The nanobody covers a patch of neighbouring beta strands and adjoining loops on its target, a carboxypeptidase regulatory-like domain-containing protein from a Gemmatimonadota bacterium. The strands offer a mix of aliphatic and polar side chains, while the loops carry several charges.

Target sequence: MIRVRFLLGIQLALSLPSVLACDDFFTEDLATGPVMCTKDMRAGIVLTVVDEVTGNPALSGSTITLQDQSYVETLPQGSSAGAWERKGNYDIIISHPDYLTWLRQNVLVTADECHVHTVEIEAKLKKRT

Starting nanobody: QVQLQESGGGLVQPGGSLRLSCAASGRTYRTDVMGWFRQAPGKGREFVASIVRLTGSTDYTDSVKGRFTISRDNAKNTMYLQMNNLKPEDTATYYCARNVGYGSVDEPKNYDHWGQGTQVTVSS

The two are predicted to dock like this:
């Protein structure tokens, strides 16, 4: 009885296969052959904000808000780029203490399987009188 | 689809006050800009004030700064214009309007819906 159990103990070596499941072996980049995407982030919207009369830059002091339905994004102060890697149909609002509020609606941001296609928008702001 | 109805106009003495209301019906979006314009006889529509419904940001024409205050109640879908220290030159038909297009808030061409107007008359 003990000798048979000792011989069956040799069959316990079957537990070794778990080491063969190394995660490096199954990287999806190698196994699938899909299009390889760059890891850089791309803006969905890039704004050029200028004075309507002079053409001078007016981005400094601007507050820029993007909205796609319930999604609302306020750009960091001094930034003119947003909707990073996010498709949508955006409304754009620009406020500035020296300029009248500016609005652009229905800015469609599309993407392929890797990145959004950047939409460039020029905003010509009118000075307060 | 959207309908705008002004109310609160009337006859007032110089230095007096009025509060205009603009009730919107139908579909509204948080991104729209609501504006007040006024038109005196023989003149074009003049920008008075606007408010961004999403952010609450406001703009005023210079002649009304410090005297007029635009506000909104998003729950009631209503915009208001509080007009204080009224002057004879404020006499006009006042229109509310909605900008859902693009461009600067002071341009009447950028507004796609208009109310029928309410008369404000300032005279002694």

Numbering runs sequentially along each chain and follows no antibody scheme. All structures and binding effects here are computed, and only experiments could confirm them. Each trial is compared with the baseline, the best design up to that point.

## Trial 1: position 100

In CDR3, p.Val100Ile leaves predicted binding about level, so valine stays. The backbone of Val100 hydrogen bonds to target Gln105, whereas isoleucine makes no lasting contact. The extra carbon seems to find nothing to rest against.

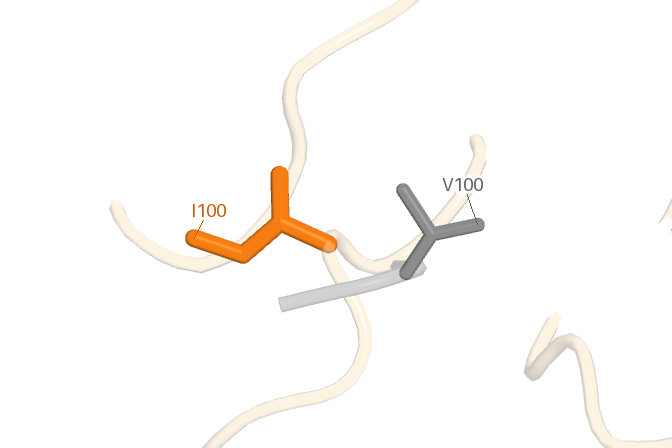
The p.Val100Ile site, with the old side chain gray and the new one orange; target residues, blue in these close-ups, are too distant to appear. Each close-up shows one of several predicted models, with close polar atoms joined by dashes; the text counts only contacts that most of the models share.

## Trial 2: positions 99 and 101

With p.Asn99Leu/p.Gly101Phe in CDR3, computed binding goes down, and the pair is dropped. Leu99 packs against target Leu103, which asparagine only grazes, and binder Thr31 gains a backbone hydrogen bond to target Asp91. Phe101 still brushes target Leu103 but loses glycine's light contact with Arg104 and Gln105. The added bulk may suit this loop poorly, though neither substitution is tested alone.

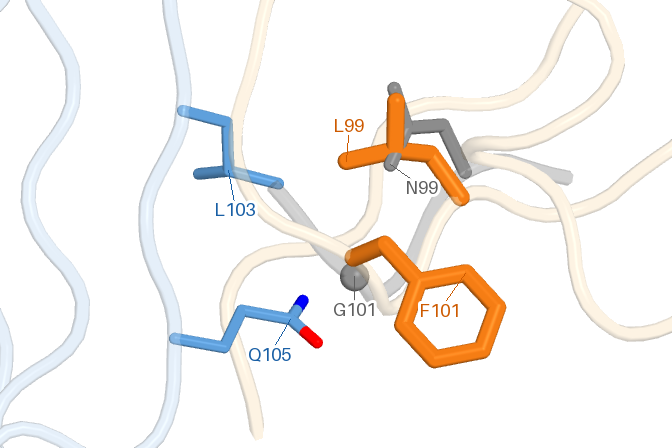
p.Asn99Leu/p.Gly101Phe beside target Leu103 and Gln105.

## Trial 3: position 52

The CDR2 substitution p.Val52Ile is predicted to diminish binding and is not kept. Val52 packs against Ile93 on a target strand, but with isoleucine the complex cannot be placed reliably. This hydrophobic contact may have no room for another carbon.

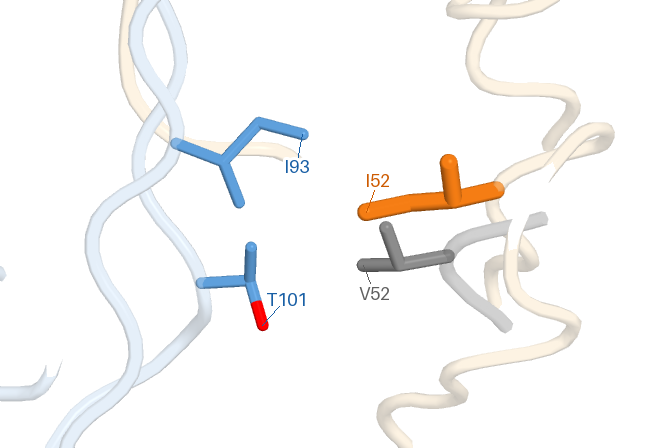
p.Val52Ile with target Ile93 and Thr101.

## Trial 4: position 103

Computed binding hardly moves with p.Gly103Ser in CDR3, and the baseline stands. Gly103 forms a backbone-to-backbone hydrogen bond with target Leu103; serine merely skims target Thr101, Trp102 and Leu103. The backbone bond from binder Val105 to target Thr101 also disappears, so the contacts do not explain the even result.

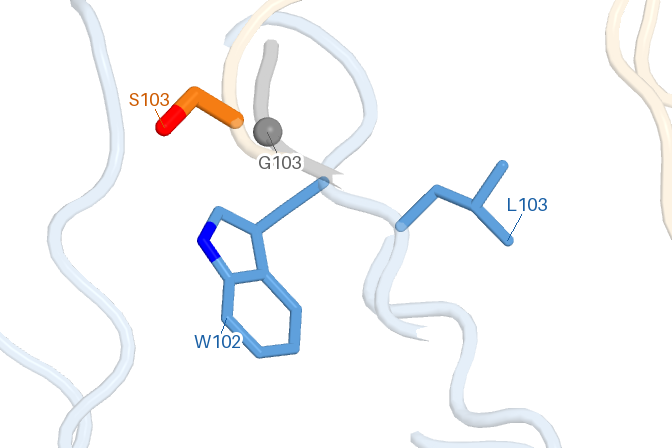
p.Gly103Ser next to target Trp102 and Leu103.

## Trial 5: positions 54 and 57

Making p.Leu54Gly/p.Ser57Gly in CDR2 sends computed binding down, so both original residues remain. Leu54 lies against target Gln67 and Val72, and Ser57 hydrogen bonds to target Ser95. Neither glycine holds a contact, and binder Val52 comes off target Ile93. Lost packing and a floppier loop are both plausible causes.

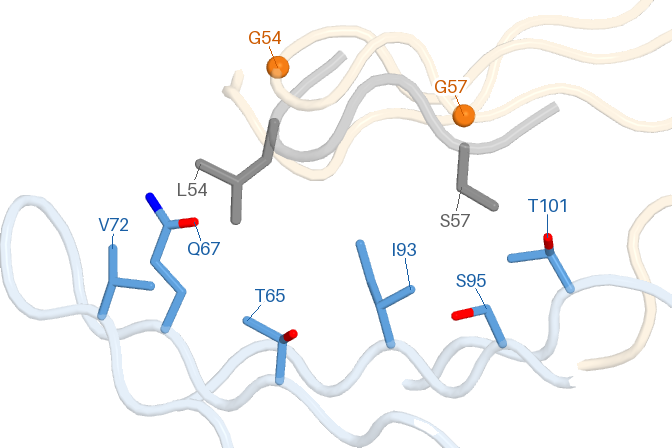
p.Leu54Gly/p.Ser57Gly with target Thr65, Gln67, Val72, Ile93, Ser95 and Thr101.

## Trial 6: position 30

In CDR1, p.Arg30Thr makes no real difference to predicted binding and is not adopted. Arginine only brushes target Gln67, while threonine hydrogen bonds to it. An exposed bond like this may gain little over bonding to water.

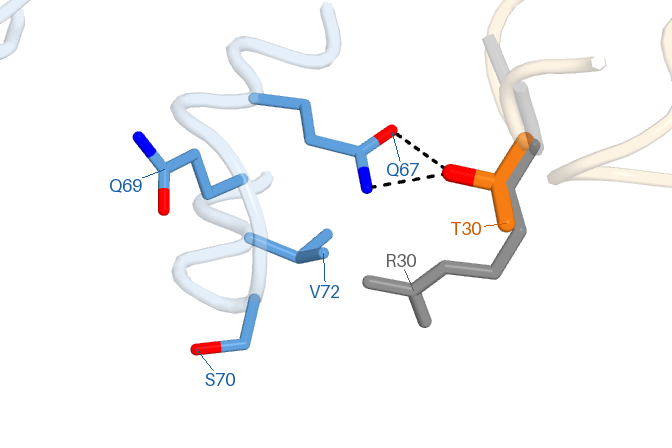
p.Arg30Thr near target Gln67, Gln69, Ser70 and Val72.

## Trial 7: position 102

The CDR3 substitution p.Tyr102Gly is predicted to boost binding and enters the baseline. Tyrosine packs against target Arg104, whereas glycine only grazes that residue and Leu103. Binder Thr31 also gains a backbone hydrogen bond to target Gln67. Removing the ring may let CDR3 settle more comfortably along the strand, outweighing the lost packing.

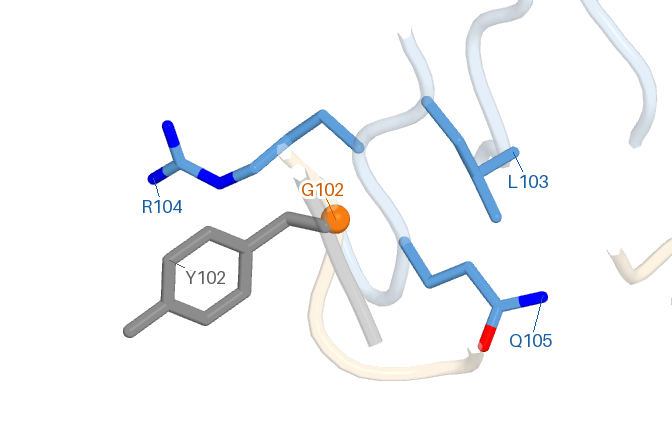
p.Tyr102Gly alongside target Leu103, Arg104 and Gln105.

## Trial 8: position 59

Computed binding goes down sharply with p.Asp59Phe in CDR2, which is discarded. Asp59 packs against target Leu100, hydrogen bonds to the backbone and side chain of Thr101, and forms a salt bridge with Arg128. Phenylalanine can supply none of those polar interactions, and no dependable binding pose emerges.

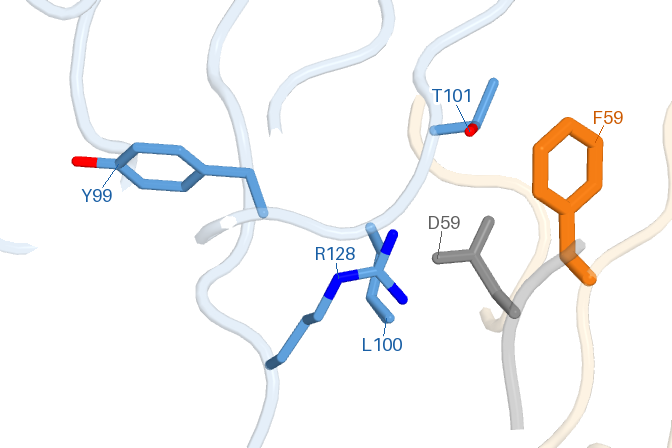
p.Asp59Phe with target Tyr99, Leu100, Thr101 and Arg128.

## Trial 9: position 59 again

p.Asp59Ile is predicted to diminish binding greatly, so aspartate stays. Again the pose is uncertain. Since both an aromatic and a smaller aliphatic residue fare badly, the likely issue is losing the carboxylate that engages target Thr101 and Arg128.

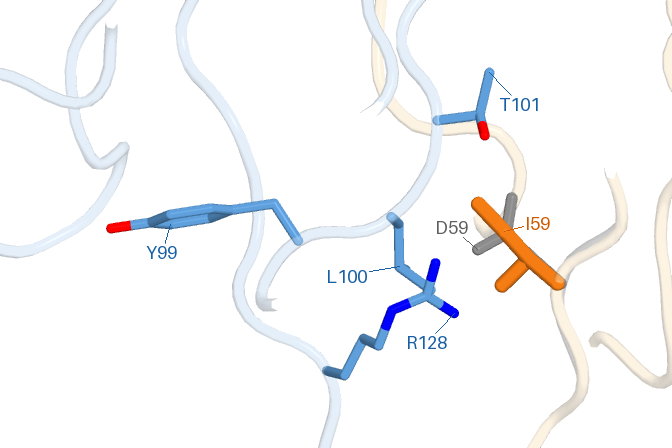
p.Asp59Ile, overlaid on the baseline pose, with target Tyr99, Leu100, Thr101 and Arg128.

## Trial 10: positions 57 and 106

Combining p.Ser57Thr/p.Asp106Trp brings computed binding far down, and neither is retained. Ser57 in CDR2 now only skims target Ser95 and Thr101, while Asp106 in CDR3 packs against target Leu100 and Lys126 and pairs with the lysine's charge. The variant has no reliable pose. The lost salt bridge is the obvious suspect, but this trial cannot separate the substitutions.

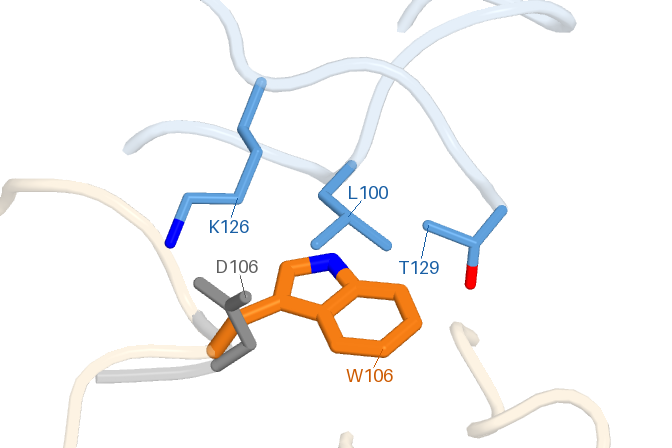
p.Asp106Trp, overlaid on the baseline pose, with target Leu100, Lys126 and Thr129.

## Trial 11: position 99

In CDR3, p.Asn99Ser is predicted to boost binding substantially and is carried forward. Asn99 packs against target Leu103 in this baseline, while serine only lightly touches Leu103 and Gln105. Binder Thr31 loses its backbone bond to target Gln67. These contacts do not account for the gain, although a smaller side chain may ease the loop's fit.

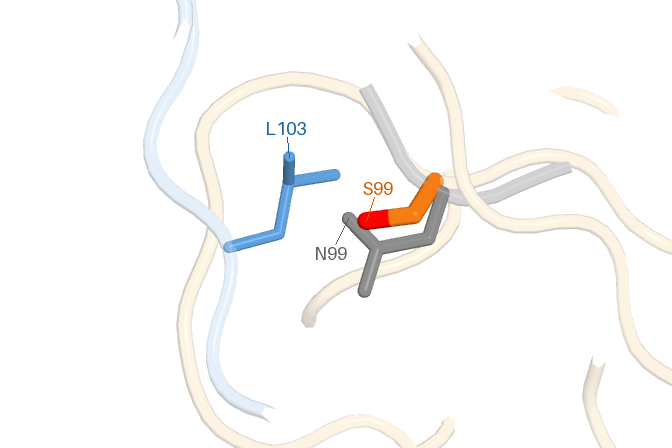
p.Asn99Ser beside target Leu103.

## Trial 12: position 106

With p.Asp106Ile in CDR3, computed binding goes down steeply, and the baseline is unchanged. Aspartate's packing on target Leu100 and Lys126 and its salt bridge give way to an uncertain pose. Isoleucine cannot pair with the lysine, and the result suggests that losing Asp106 could be enough to explain trial 10.

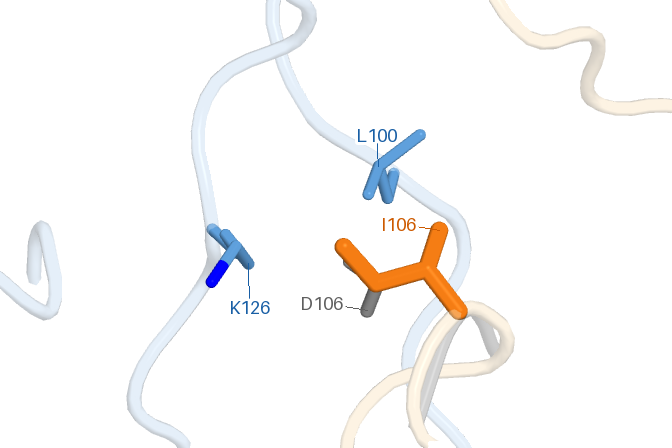
p.Asp106Ile with target Leu100 and Lys126.

## Trial 13: position 30 again

The CDR1 substitution p.Arg30Ile is predicted to diminish binding severely and is set aside. Arg30 here grazes target Asn89, Asp91 and Asn106, while isoleucine only brushes Gln67. Such faint contacts hardly explain so large an effect, though a hydrophobic group may sit poorly on this polar surface.

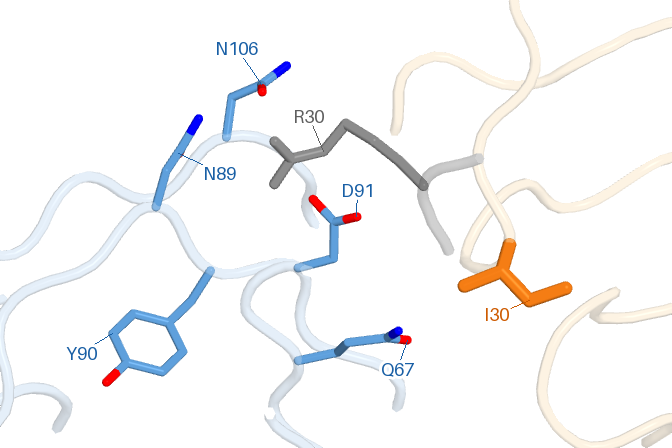
p.Arg30Ile with target Gln67, Asn89, Tyr90, Asp91 and Asn106.

## Trial 14: alanine at position 30

Computed binding goes down with p.Arg30Ala, so arginine remains. Alanine trades arginine's light contacts for a slight touch on target Gln67. Binder Thr31 regains its backbone bond to that glutamine, but binder Leu54 loses its packing on target Gln67 and Val72. Given that threonine was tolerated in an earlier baseline, position 30 may need polarity more than charge.

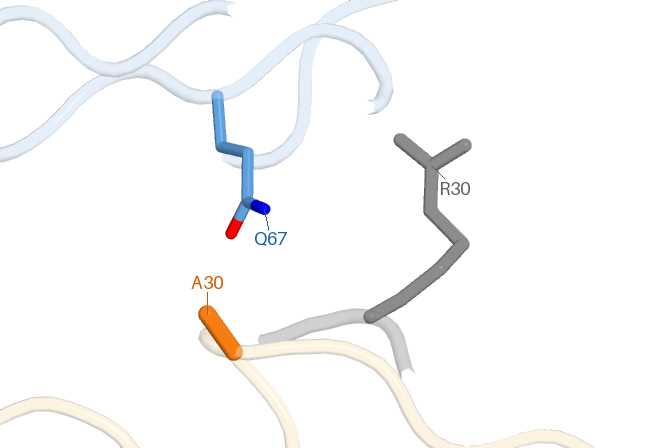
p.Arg30Ala near target Gln67, with the old binder overlaid on the new pose.

## Trial 15: positions 29 and 32

Together, p.Tyr29Phe/p.Asp32Asn in CDR1 are predicted to boost binding, and both join the baseline. Neither aromatic residue at 29 makes steady contact. Asp32 only grazes target Gln105, but Asn32 hydrogen bonds to target Gln67 and Asp91 and packs against Ile93, while binder Thr31 stops packing on Asp91. A neutral amide can donate a hydrogen bond to a carboxylate that would repel aspartate. That makes Asn32 the likelier contributor, though it is not tested alone.

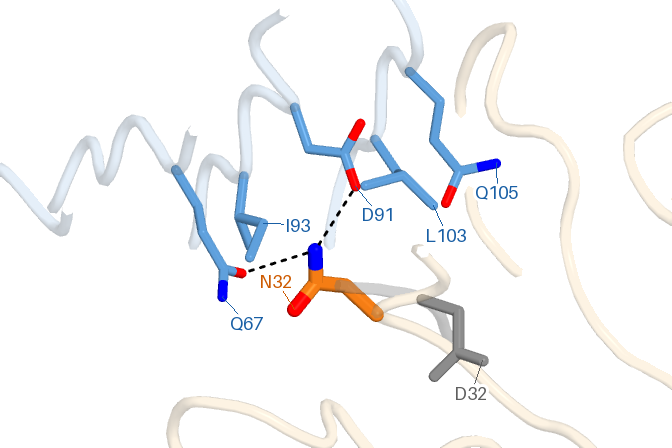
p.Asp32Asn with target Gln67, Asp91, Ile93, Leu103 and Gln105.

## Trial 16: position 57

Predicted binding holds roughly steady with p.Ser57Asp in CDR2, and serine is kept. Ser57 has no persistent contact in this baseline, whereas aspartate hydrogen bonds to target Ser95. The cost of stripping water from the charge may cancel that benefit.

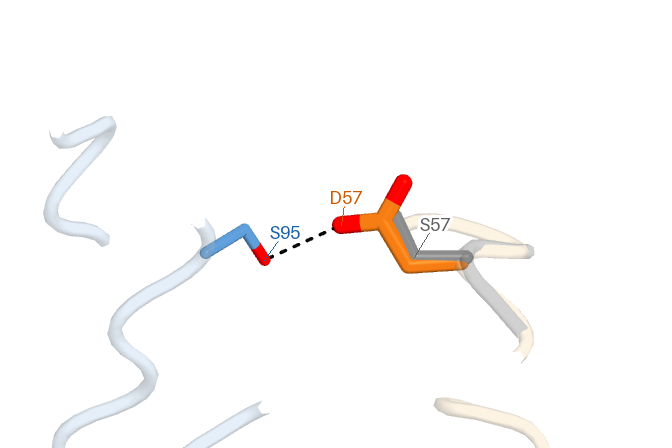
p.Ser57Asp next to target Ser95.

## Trial 17: positions 30 and 32

Under p.Arg30Ile/p.Asn32Asp in CDR1, computed binding goes down a long way, and the pair is rejected. Arg30 has no steady contact by now, and isoleucine just brushes target Gln67. Asp32 gives up asparagine's contacts with target Gln67, Asp91 and Ile93, only skimming Gln105.

Binder Thr31 resumes contact with target Gln67 and Asp91. However, binder Leu54 leaves target Ile93, and binder Ser99 and Val100 lose their backbone bonds to target Gln105. Since p.Arg30Ile was costly alone, the drop cannot be assigned simply to losing Asn32.

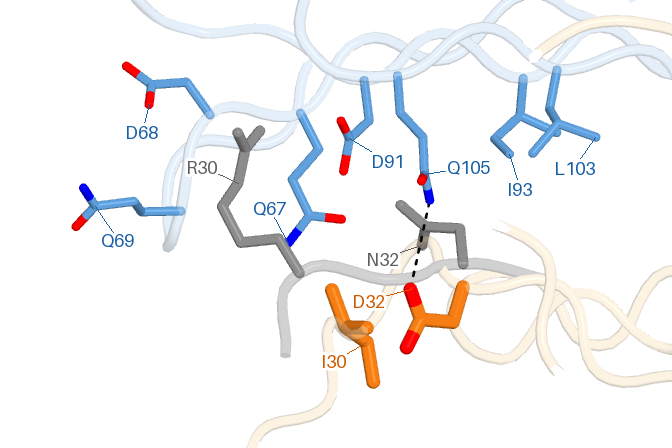
p.Arg30Ile/p.Asn32Asp with target Gln67, Asp68, Gln69, Asp91, Ile93, Leu103 and Gln105.

## What the target asks of a binder

The best design is the one from trial 15, carrying p.Tyr29Phe/p.Asp32Asn/p.Asn99Ser/p.Tyr102Gly. It is predicted to bind far better than the starting nanobody, with a confidently modelled interface.

Final nanobody: QVQLQESGGGLVQPGGSLRLSCAASGRTFRTNVMGWFRQAPGKGREFVASIVRLTGSTDYTDSVKGRFTISRDNAKNTMYLQMNNLKPEDTATYYCARSVGGGSVDEPKNYDHWGQGTQVTVSS

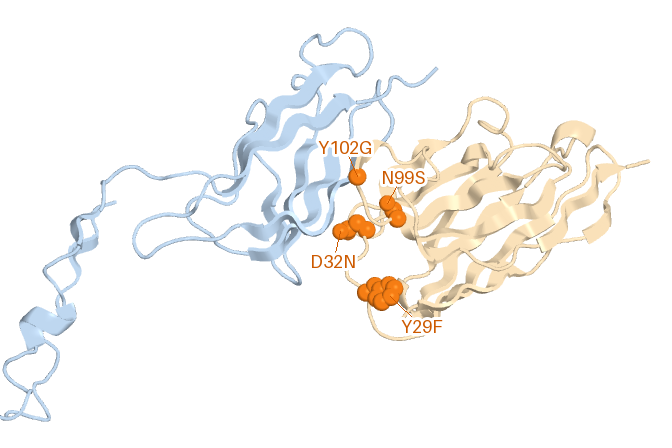
The final complex, with the target pale blue, the binder pale orange and side chains that differ from the start as orange spheres.

The predictions favor carboxylates facing the target's basic loop residues. Binder Asp59 engages target Thr101 and Arg128, and binder Asp106 pairs with target Lys126, as does the untested binder Glu107. Every hydrophobic replacement tried at 59 or 106 is heavily penalized.

Along the target stretch from Thr101 to Gln105, CDR3 works largely through its backbone, with hydrogen bonds from binder Ser99, Val100, Gly102, Gly103 and Val105. Small residues are favored here, particularly serine at 99 and glycine at 102, and none of the enlargements tried helps.

Around target Gln67, Val72, Asp91 and Ile93, the models favor aliphatic packing from binder Val52 and Leu54, with a neutral hydrogen bond donor at 32, adopted together with Phe29. They argue against enlarging Val52, stripping 54 and 57 to glycine together, or making position 30 nonpolar. An added hydrogen bond at 30 or 57 brings no predicted gain by itself.